Side-chain replacements in a nanobody against an HPt domain-containing protein

The target was an HPt domain-containing protein from Gammaproteobacteria.

Target sequence: MIIDRNRMRSMTKNNQKLISTVSQLFLNELPDMILNIEHAYQAANRDELANAVHRLKSGLGNFVTSDYYQEFSYIEMIARDNKPPIVPLDKWFDEWDHTKSKLDILSAELKEMAGI

Starting nanobody, numbered sequentially rather than by an antibody scheme: EVQLLESGGGEVQPGGSLRLSCAASGFTFSDYPMSWYRQAPGKQREWVSTISRNGNTYYAESVKGRFTISRDNAKNTLYLQMSSLRAEDTAVYYCAKPKLVGGGYGLGRPSSLYWGQGTLVTVKP

Here is the predicted structure of the unmutated complex.
């Protein structure tokens, strides 16, 4: 499971309308957050890349398991290029692409919880 | 079969304008972000602009304020309106569609894009 159902239920006090609202807002913003990350990758701008990953990670913190959240923390860390060994951007993209591919699962689980 | 066909290139004076088109087929056009790239002689292909499936637009700093990307989902067509053209805008311009991203998100790495054959824009000195 990619979604942390217990945290979402606790955070919203099991309010289904609130669950649906926050899930829809995140799903509406997700494609643009991903485009921002991948534009920074294409520009080879590692500071902007890490910042864009950080913004997506911050939005995910309310929805996802700790393990999935930590995948984004790792991706952010290797993007910033400030501590050897430096991960080449092609290898960064491999890690990112793997973690990004699980967003289909997240989207399906969020839609299920939101009743949409 | 994914097909992307660019048109609208040509010769233009500095300060002039051109409108590029990209006719797309073989996929559900409205589900994908679409991009323009360009390649000047002897240089690497560079990103120019992207339009998301929701219509949000993004531009490389070098073209911001001069180029406008748009899409017509009913016609499966991507556009690039170029104005205030400069000599450094001389390049082959390519329409691009992502091949595979998680749930249709993002662009992927450049090697993971479908490309058109390109259309040449020449800004005369």
């Amino acid at each position: 499971m990619i979604i942390d159902r217990n945290r979402m239920r606790s955070m919203t006090k099991n309010n289904q309308k609130l669950i649906s609202t926050v899930s829809q807002l995140f799903l509406n913003e997700l494609p643009d957050m991903i485009l921002n990350i991948e534009h920074a990758y294409q520009a080879a701008n590692r500071d902007e890349l890490a910042n864009a990953v950080h913004r997506l990670k911050s939005g995910l913190g309310n929805f996802v398991t700790s393990d999935y959240y930590q995948e984004f923390s790792y991706i952010e860390m290797i993007a910033r290029d400030n501590k050897p060994p430096i991960v080449p951007l092609d290898k960064w993209f491999d890690e990112w692409d793997h973690t990004k591919s699980k967003l289909d699962i997240l989207s399906a689980e969020l839609k299920e919880m939101a009743g949409i | 079969e994914v097909q992307l066909l660019e048109s609208g290139g040509g010769e233009v004076q500095p300060g002039g304008s051109l409108r590029l088109s990209c006719a797309a087929s073989g996929f559900t056009f409205s589900d994908y972000p679409m991009s323009w790239y360009r390649q000047a002689p002897g240089k690497q292909r560079e990103w120019v602009s992207t339009i998301s499936r929701n219509g949000n637009t993004y531009y490389a700093e070098s073209v911001k304020g001069r180029f406008t990307i748009s899409r017509d989902n009913a016609k499966n067509t991507l556009y690039l309106q170029m104005s205030s053209l400069r000599a450094e805008d001389t390049a082959v311009y390519y329409c691009a569609k992502p091949k595979l991203v998680g749930g249709g998100y993002g662009l992927g790495r450049p090697s993971s894009l479908y490309w058109g054959q390109g259309t040449l824009v020449t800004v005369k000195p």

Nothing here rests on a binding measurement, as every structure and outcome was predicted.

Round 1. T50N+G102Y weakened predicted binding. In the starting binder, Thr50 in CDR2 lay against the target's His39 and hydrogen-bonded to it, while Gly102 in CDR3 only grazed target Lys100 and Asp104. Asparagine may have missed the bond, or tyrosine may have lacked room, but the variant could not be placed reliably enough to tell.

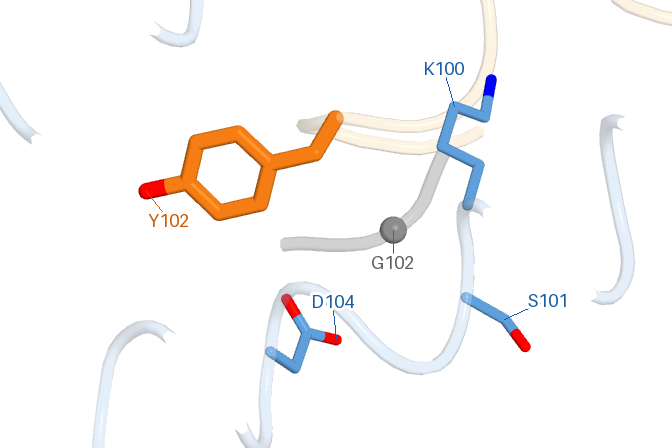
G102Y overlaid on the parent pose near target Lys100, Ser101 and Asp104, with the old side chain gray, the new one orange and target residues blue. These views use one predicted model apiece and draw its polar contacts as dashes; only those that persist from model to model count as bonds in the text.

Round 2. With T50Y+L107N, computed binding went down. The binder's Leu107 had rested on target Leu35, its backbone bonded to target Glu38. No dependable pose emerged. Plausibly, a polar amide made a poor partner for that leucine, or a large ring fitted badly where the threonine had met target His39.

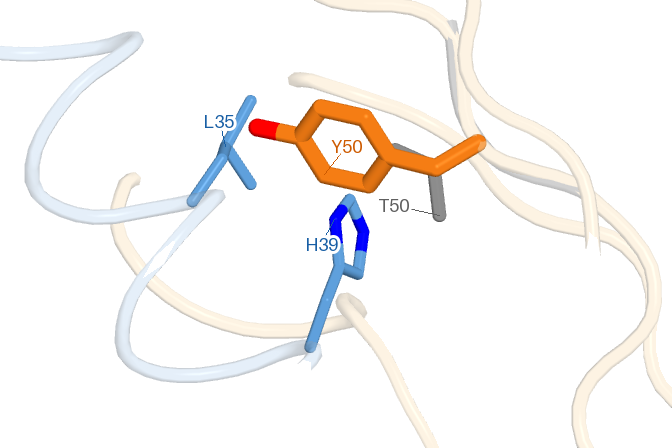
T50Y overlaid on the parent pose, with target Leu35 and His39.

Round 3. G102R+R109L made the nanobody less likely to bind, by the model. Its Arg109 had formed a salt bridge with target Asp94, bonded to the Asp90 backbone and leaned on Phe93. Leucine could supply neither polar interaction, and arginine added bulk at binder position 102. With the pose uncertain, either could have been responsible.

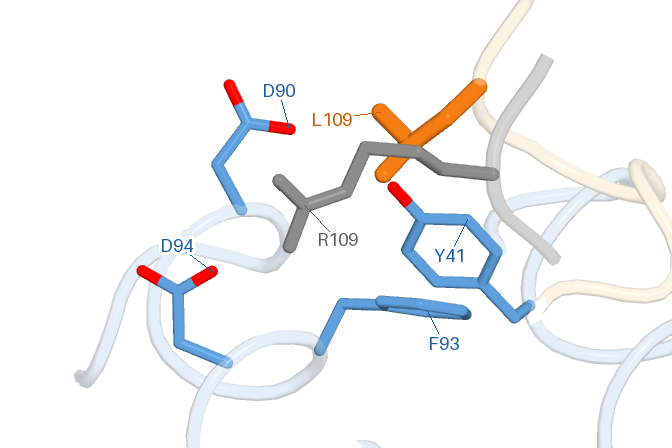
R109L superimposed on the parent pose, among target Tyr41, Asp90, Phe93 and Asp94.

Round 4. Predicted affinity decreased with P33I+R109I. Pro33 in CDR1 had sat against target Leu35, and isoleucine kept that position nonpolar while giving up the ring's rigidity. The complex was poorly defined, though losing the arginine's salt bridge to target Asp94 was again a reasonable suspect.

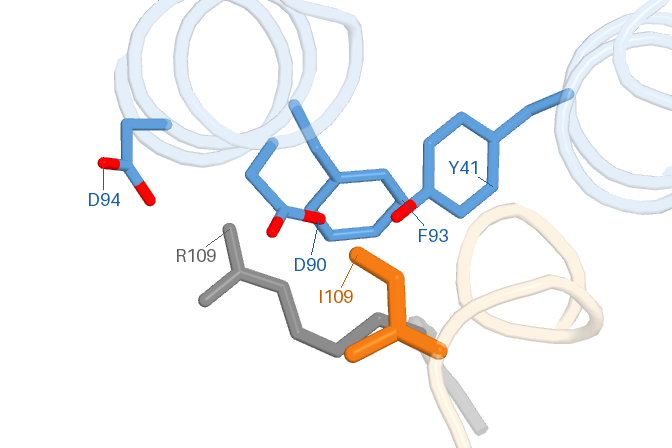
R109I set into the parent pose, beside target Tyr41, Asp90, Phe93 and Asp94.

Round 5. The modelled interaction got weaker with T50E+N56K. Binder Thr50 and Asn56 had hydrogen-bonded to target His39 and Asp32, respectively. Lysine near an aspartate looked complementary on paper, yet no convincing pose formed. Perhaps the longer, charged side chains overshot partners that short ones had reached comfortably.

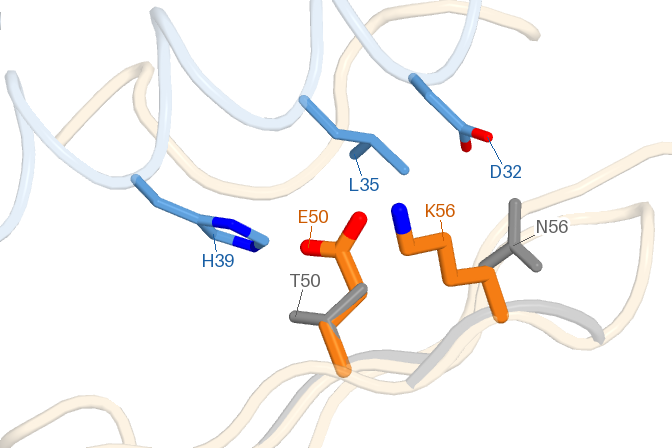
T50E+N56K overlaid on the parent pose, with target Asp32, Leu35 and His39.

Round 6. Y105R+L107R lowered computed binding. The binder's Tyr105 had covered a nonpolar target patch of Leu30, Pro31, Ile34 and Leu103 and bonded to Ser107, while its Leu107 met target Leu35. The variant had no reliable placement, but burying charges against such a greasy surface was probably costly.

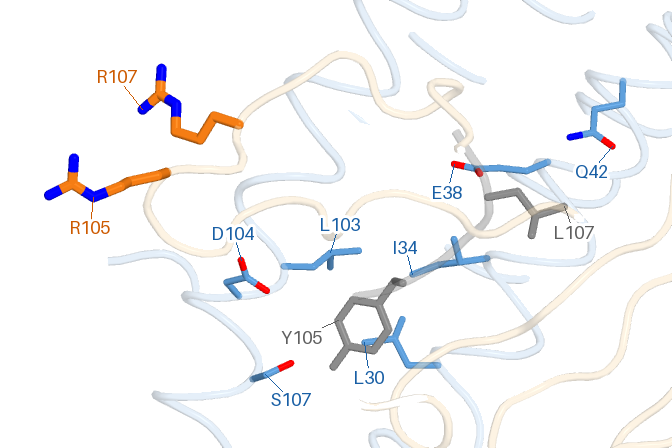
Y105R+L107R superimposed on the parent pose, near target Leu30, Ile34, Glu38 and Leu103.

Round 7. Predicted binding was weaker for P33W+Y58R, so the starting design remained the parent sequence. Binder Pro33 had touched target Leu35, and binder Tyr58 had lain against target His39. Tryptophan may have crowded the first site, or arginine served poorly for the ring at the second; the pose was too uncertain to say.

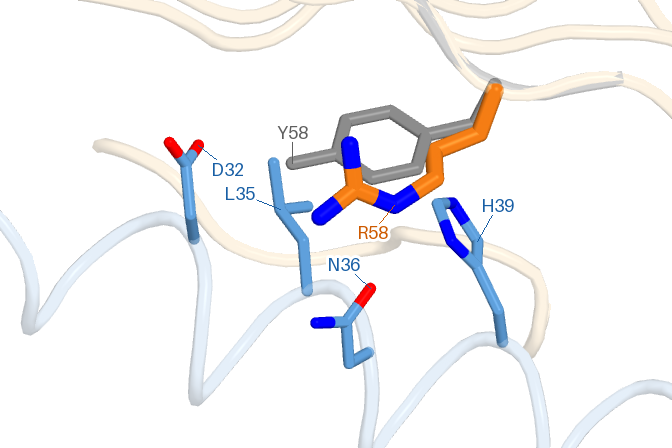
Y58R set into the parent pose, with target Asp32, Leu35, Asn36 and His39.

Round 8. R53N+Y105A greatly increased predicted affinity, and the variant became the parent sequence. Binder Arg53 had only brushed target Pro31, whereas Asn53 settled against it and bonded to the backbone and side chain of target Asn28. Ala105 gave up the tyrosine's packing and merely skimmed target Ile34 and Leu35. The whole nanobody shifted: its Asn54 also engaged target Asn28, its Pro33 moved from target Leu35 to Pro31, and framework Tyr37 and Trp47 lost their contacts with target Gln42 and His39, respectively. Removing the tyrosine may have freed CDR2 to seat better, although neither replacement was tested alone.

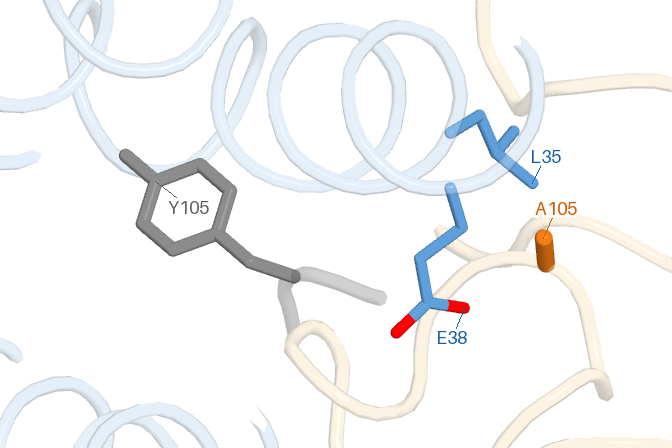
Y105A, with the old binder overlaid on the new pose beside target Leu35 and Glu38.

Round 9. With N54T+G104N, computed binding fell sharply. Binder Asn54 had bonded to target Asn28 and Asp32, but threonine held no lasting contact. The pose moved, and binder Asn53 lost its bond to the target backbone. The new Asn104 reached target Leu30 and Ile34 and bonded to Asp104, Ser107 and the Leu103 backbone, far more than glycine had done. Those gains apparently could not repay the damage in CDR2.

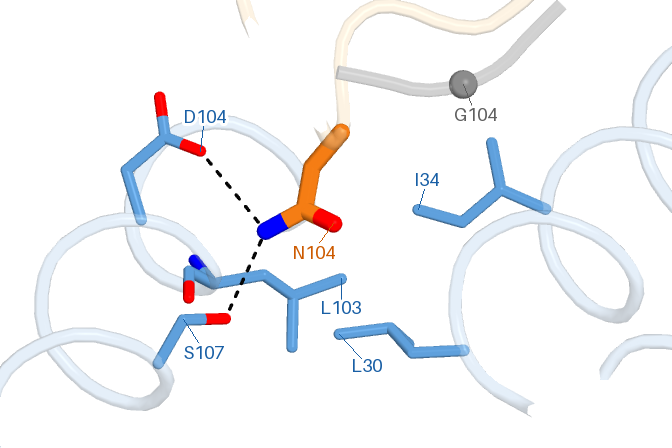
G104N with target Leu30, Ile34, Leu103, Asp104 and Ser107.

Round 10. G104D+R109E left the nanobody much less likely to bind, by the model. Since the shift in round 8, its Arg109 had paired with target Asp97. No trustworthy pose was found, but repulsion seemed likely: glutamate reversed the charge facing Asp97, and aspartate added another acid near an already acidic face.

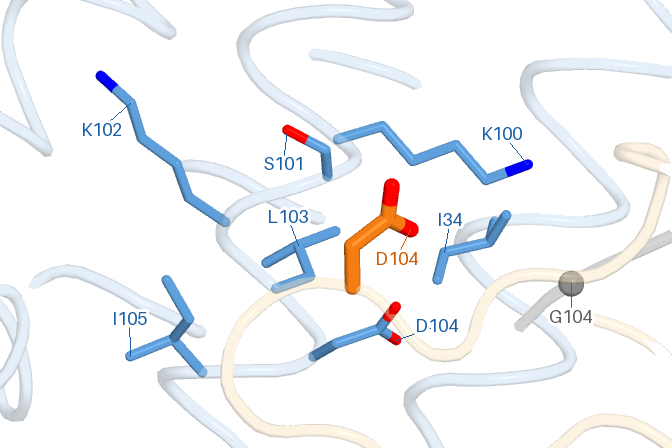
G104D overlaid on the parent pose, near target Ile34, Lys100, Leu103 and Asp104.

Round 11. The modelled interaction became far weaker with S52T+N56D. Binder Ser52 and Asn56 had both hydrogen-bonded to target Asp32. Aspartate at 56 would have swapped a donor for a like charge beside that carboxylate. This was the readiest explanation, though the variant lacked a settled pose and threonine's extra methyl may have contributed.

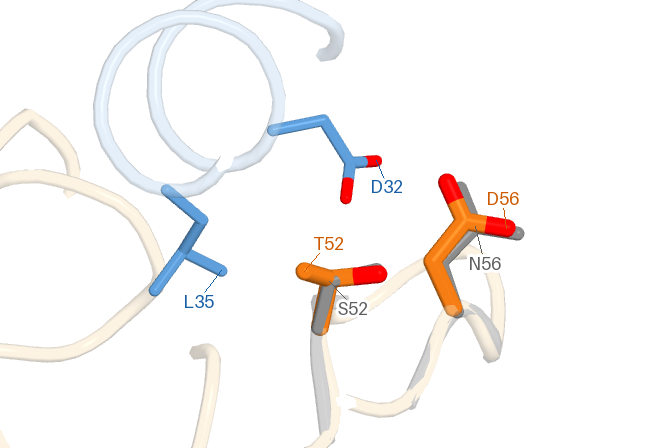
S52T+N56D superimposed on the parent pose, with target Asp32 and Leu35.

Round 12. N54R+A105F decreased predicted affinity steeply. Binder Phe105 spread over target Leu35, Glu38 and His39, with a backbone bond to Glu38. Binder Arg54 found a salt bridge to target Glu29 but abandoned the asparagine's bonds to Asn28 and Asp32, and the binder's Asn56 and Tyr58 also loosened their hold on Asp32. As in round 9, new CDR3 contacts seemed unable to offset a disturbed CDR2.

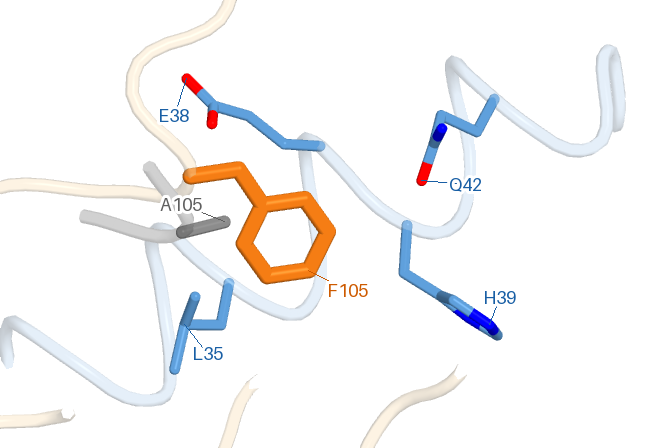
A105F against target Leu35, Glu38, His39 and Gln42.

Round 13. Predicted binding was essentially unchanged by V101G+A105M, and the parent sequence was kept. Binder Met105 made the same contacts as the phenylalanine had, while glycine at 101 lost the valine's packing against target Pro31, so gain and loss may have cancelled. That these contacts at 105 came without a net penalty pointed toward N54R as the main liability in round 12.

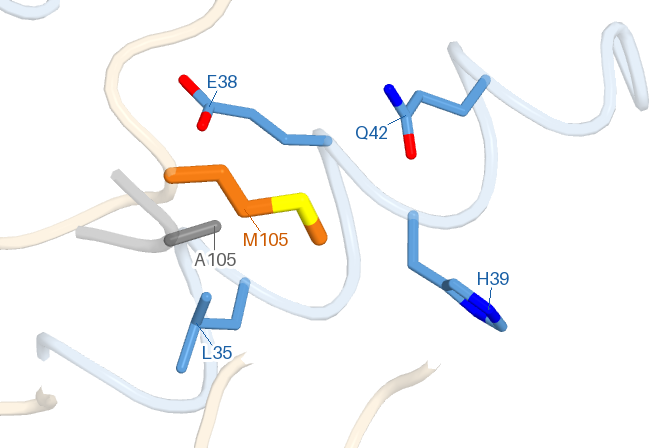
A105M against target Leu35, Glu38, His39 and Gln42.

Round 14. Computed binding went down with L107Y+R109Q. Binder Tyr107 lay on target Glu38 and Gln42 as leucine had, although framework Trp47 lost touch with Gln42. Binder Gln109 reduced the salt bridge with target Asp97 to a hydrogen bond. Either loss could have outweighed a new bond from the binder's Ala105 backbone to target Glu38.

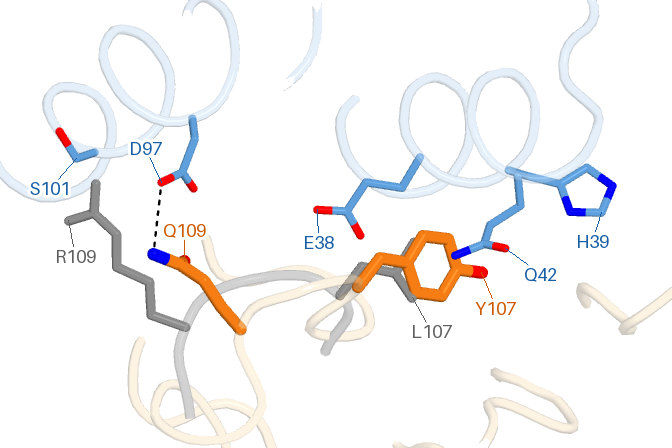
L107Y+R109Q with target Glu38, Gln42 and Asp97.

Round 15. G102S+L113M strengthened the modelled interaction, and both replacements were carried forward. Where glycine had made only glancing contact, binder Ser102 bonded through its backbone to target Lys100 and Asp104, rested on the lysine and offered its hydroxyl to the aspartate. Binder Trp47 and Tyr59 also gained contacts with target His39, as did Tyr58 with target Asn36. Position 113 had no stable target contact before or after, making serine the likelier, though unproven, cause.

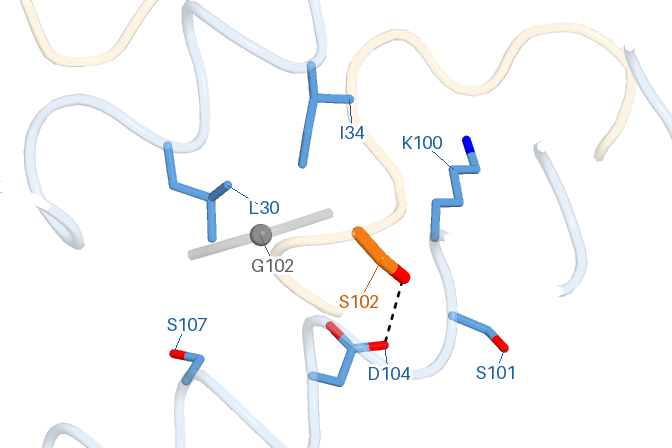
G102S among target Leu30, Ile34, Lys100, Asp104 and Ser107.

Round 16. For Y58D+V101H, predicted binding was much weaker. Binder Tyr58 had stretched across target Leu35, Asn36 and His39 and bonded to Asp32 and Asn36. Binder Val101 had touched target Leu30, its backbone bonded to Asp104. No credible pose remained. Trading the ring for a short acid near Asp32 was probably damaging, and histidine may have suited the leucine less than valine did.

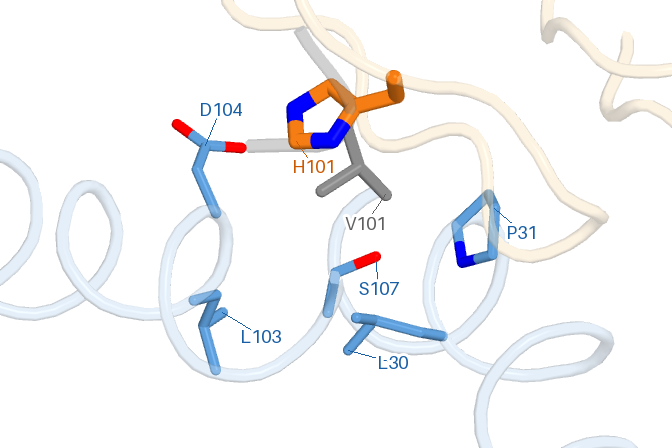
V101H overlaid on the parent pose, near target Leu30, Pro31 and Asp104.

Round 17. Predicted affinity increased with T50S+L100E, which gave the new parent sequence. Binder Ser50 touched target Leu35 just as threonine had. Binder Glu100 kept the leucine's contact with target Asp104 but brought like charges close together, which is ordinarily unfavorable. The contacts did not explain this gain.

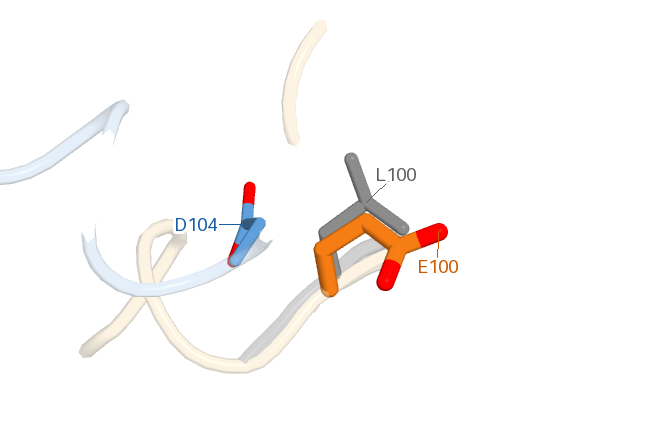
L100E beside target Asp104.

Round 18. S52T+N54R sent computed binding far down, and neither replacement was kept. Binder Thr52 preserved the bond to target Asp32, whereas Arg54 merely leaned on target Asn28, without the asparagine's hydrogen bonds. Binder Asn53 also came off target Pro31, and Tyr58 lost its bond to target Asn36. Every variant lacking Asn54 had fared badly, which implicated that position, though it never changed alone.

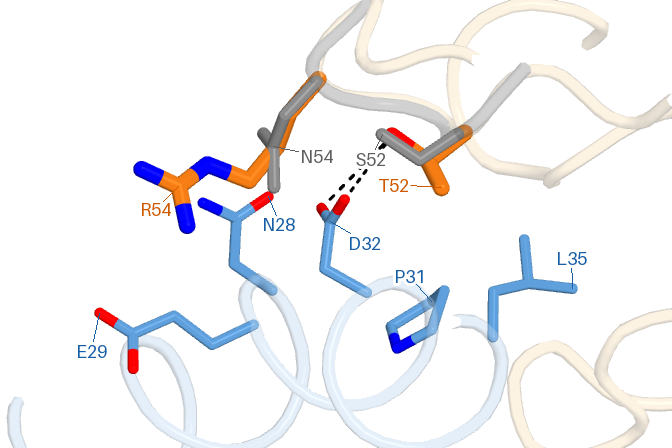
S52T+N54R with target Asn28, Glu29, Pro31 and Asp32.

The best design came from round 17 and carried T50S+R53N+L100E+G102S+Y105A+L113M. Its interface was modelled with confidence, and its predicted binding was far stronger than that of the starting nanobody.

Final sequence: EVQLLESGGGEVQPGGSLRLSCAASGFTFSDYPMSWYRQAPGKQREWVSSISNNGNTYYAESVKGRFTISRDNAKNTLYLQMSSLRAEDTAVYYCAKPKEVSGGAGLGRPSSMYWGQGTLVTVKP

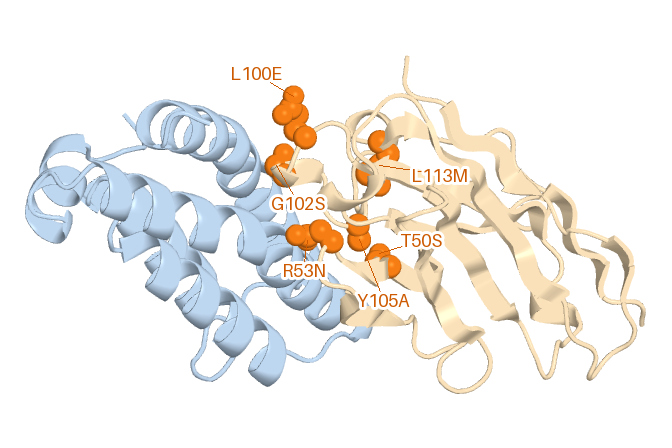
The final complex, with the target pale blue, the binder pale orange and side chains that differ from the start as orange spheres.

The predictions favored short, neutral hydrogen-bonding side chains in CDR2: Asn53 and Asn54 facing target Asn28, and Ser52, Asn54 and Asn56 around target Asp32. Rings supported this network, with binder Tyr58 across target Leu35, Asn36 and His39, binder Trp47 on target His39 and Gln42, and binder Pro33 on target Pro31. In CDR3, the favored design put a small polar Ser102 against target Lys100 and Asp104, nonpolar Val101 and Leu107 against target Leu30 and Phe93, respectively, and a positive Arg109 opposite target Asp97. Binder position 105 needed no large side chain, although methionine appeared tolerable.

The predictions argued against replacing binder Asn54, removing the ring at 58 or the positive charge at 109, and bringing acids toward target Asp32 or Asp97, even though an acid was accepted at binder position 100. Since all replacements came in pairs, these preferences remained inferences. Above all, the predictions favored keeping the CDR2 hydrogen bonds intact over adding contacts in CDR3.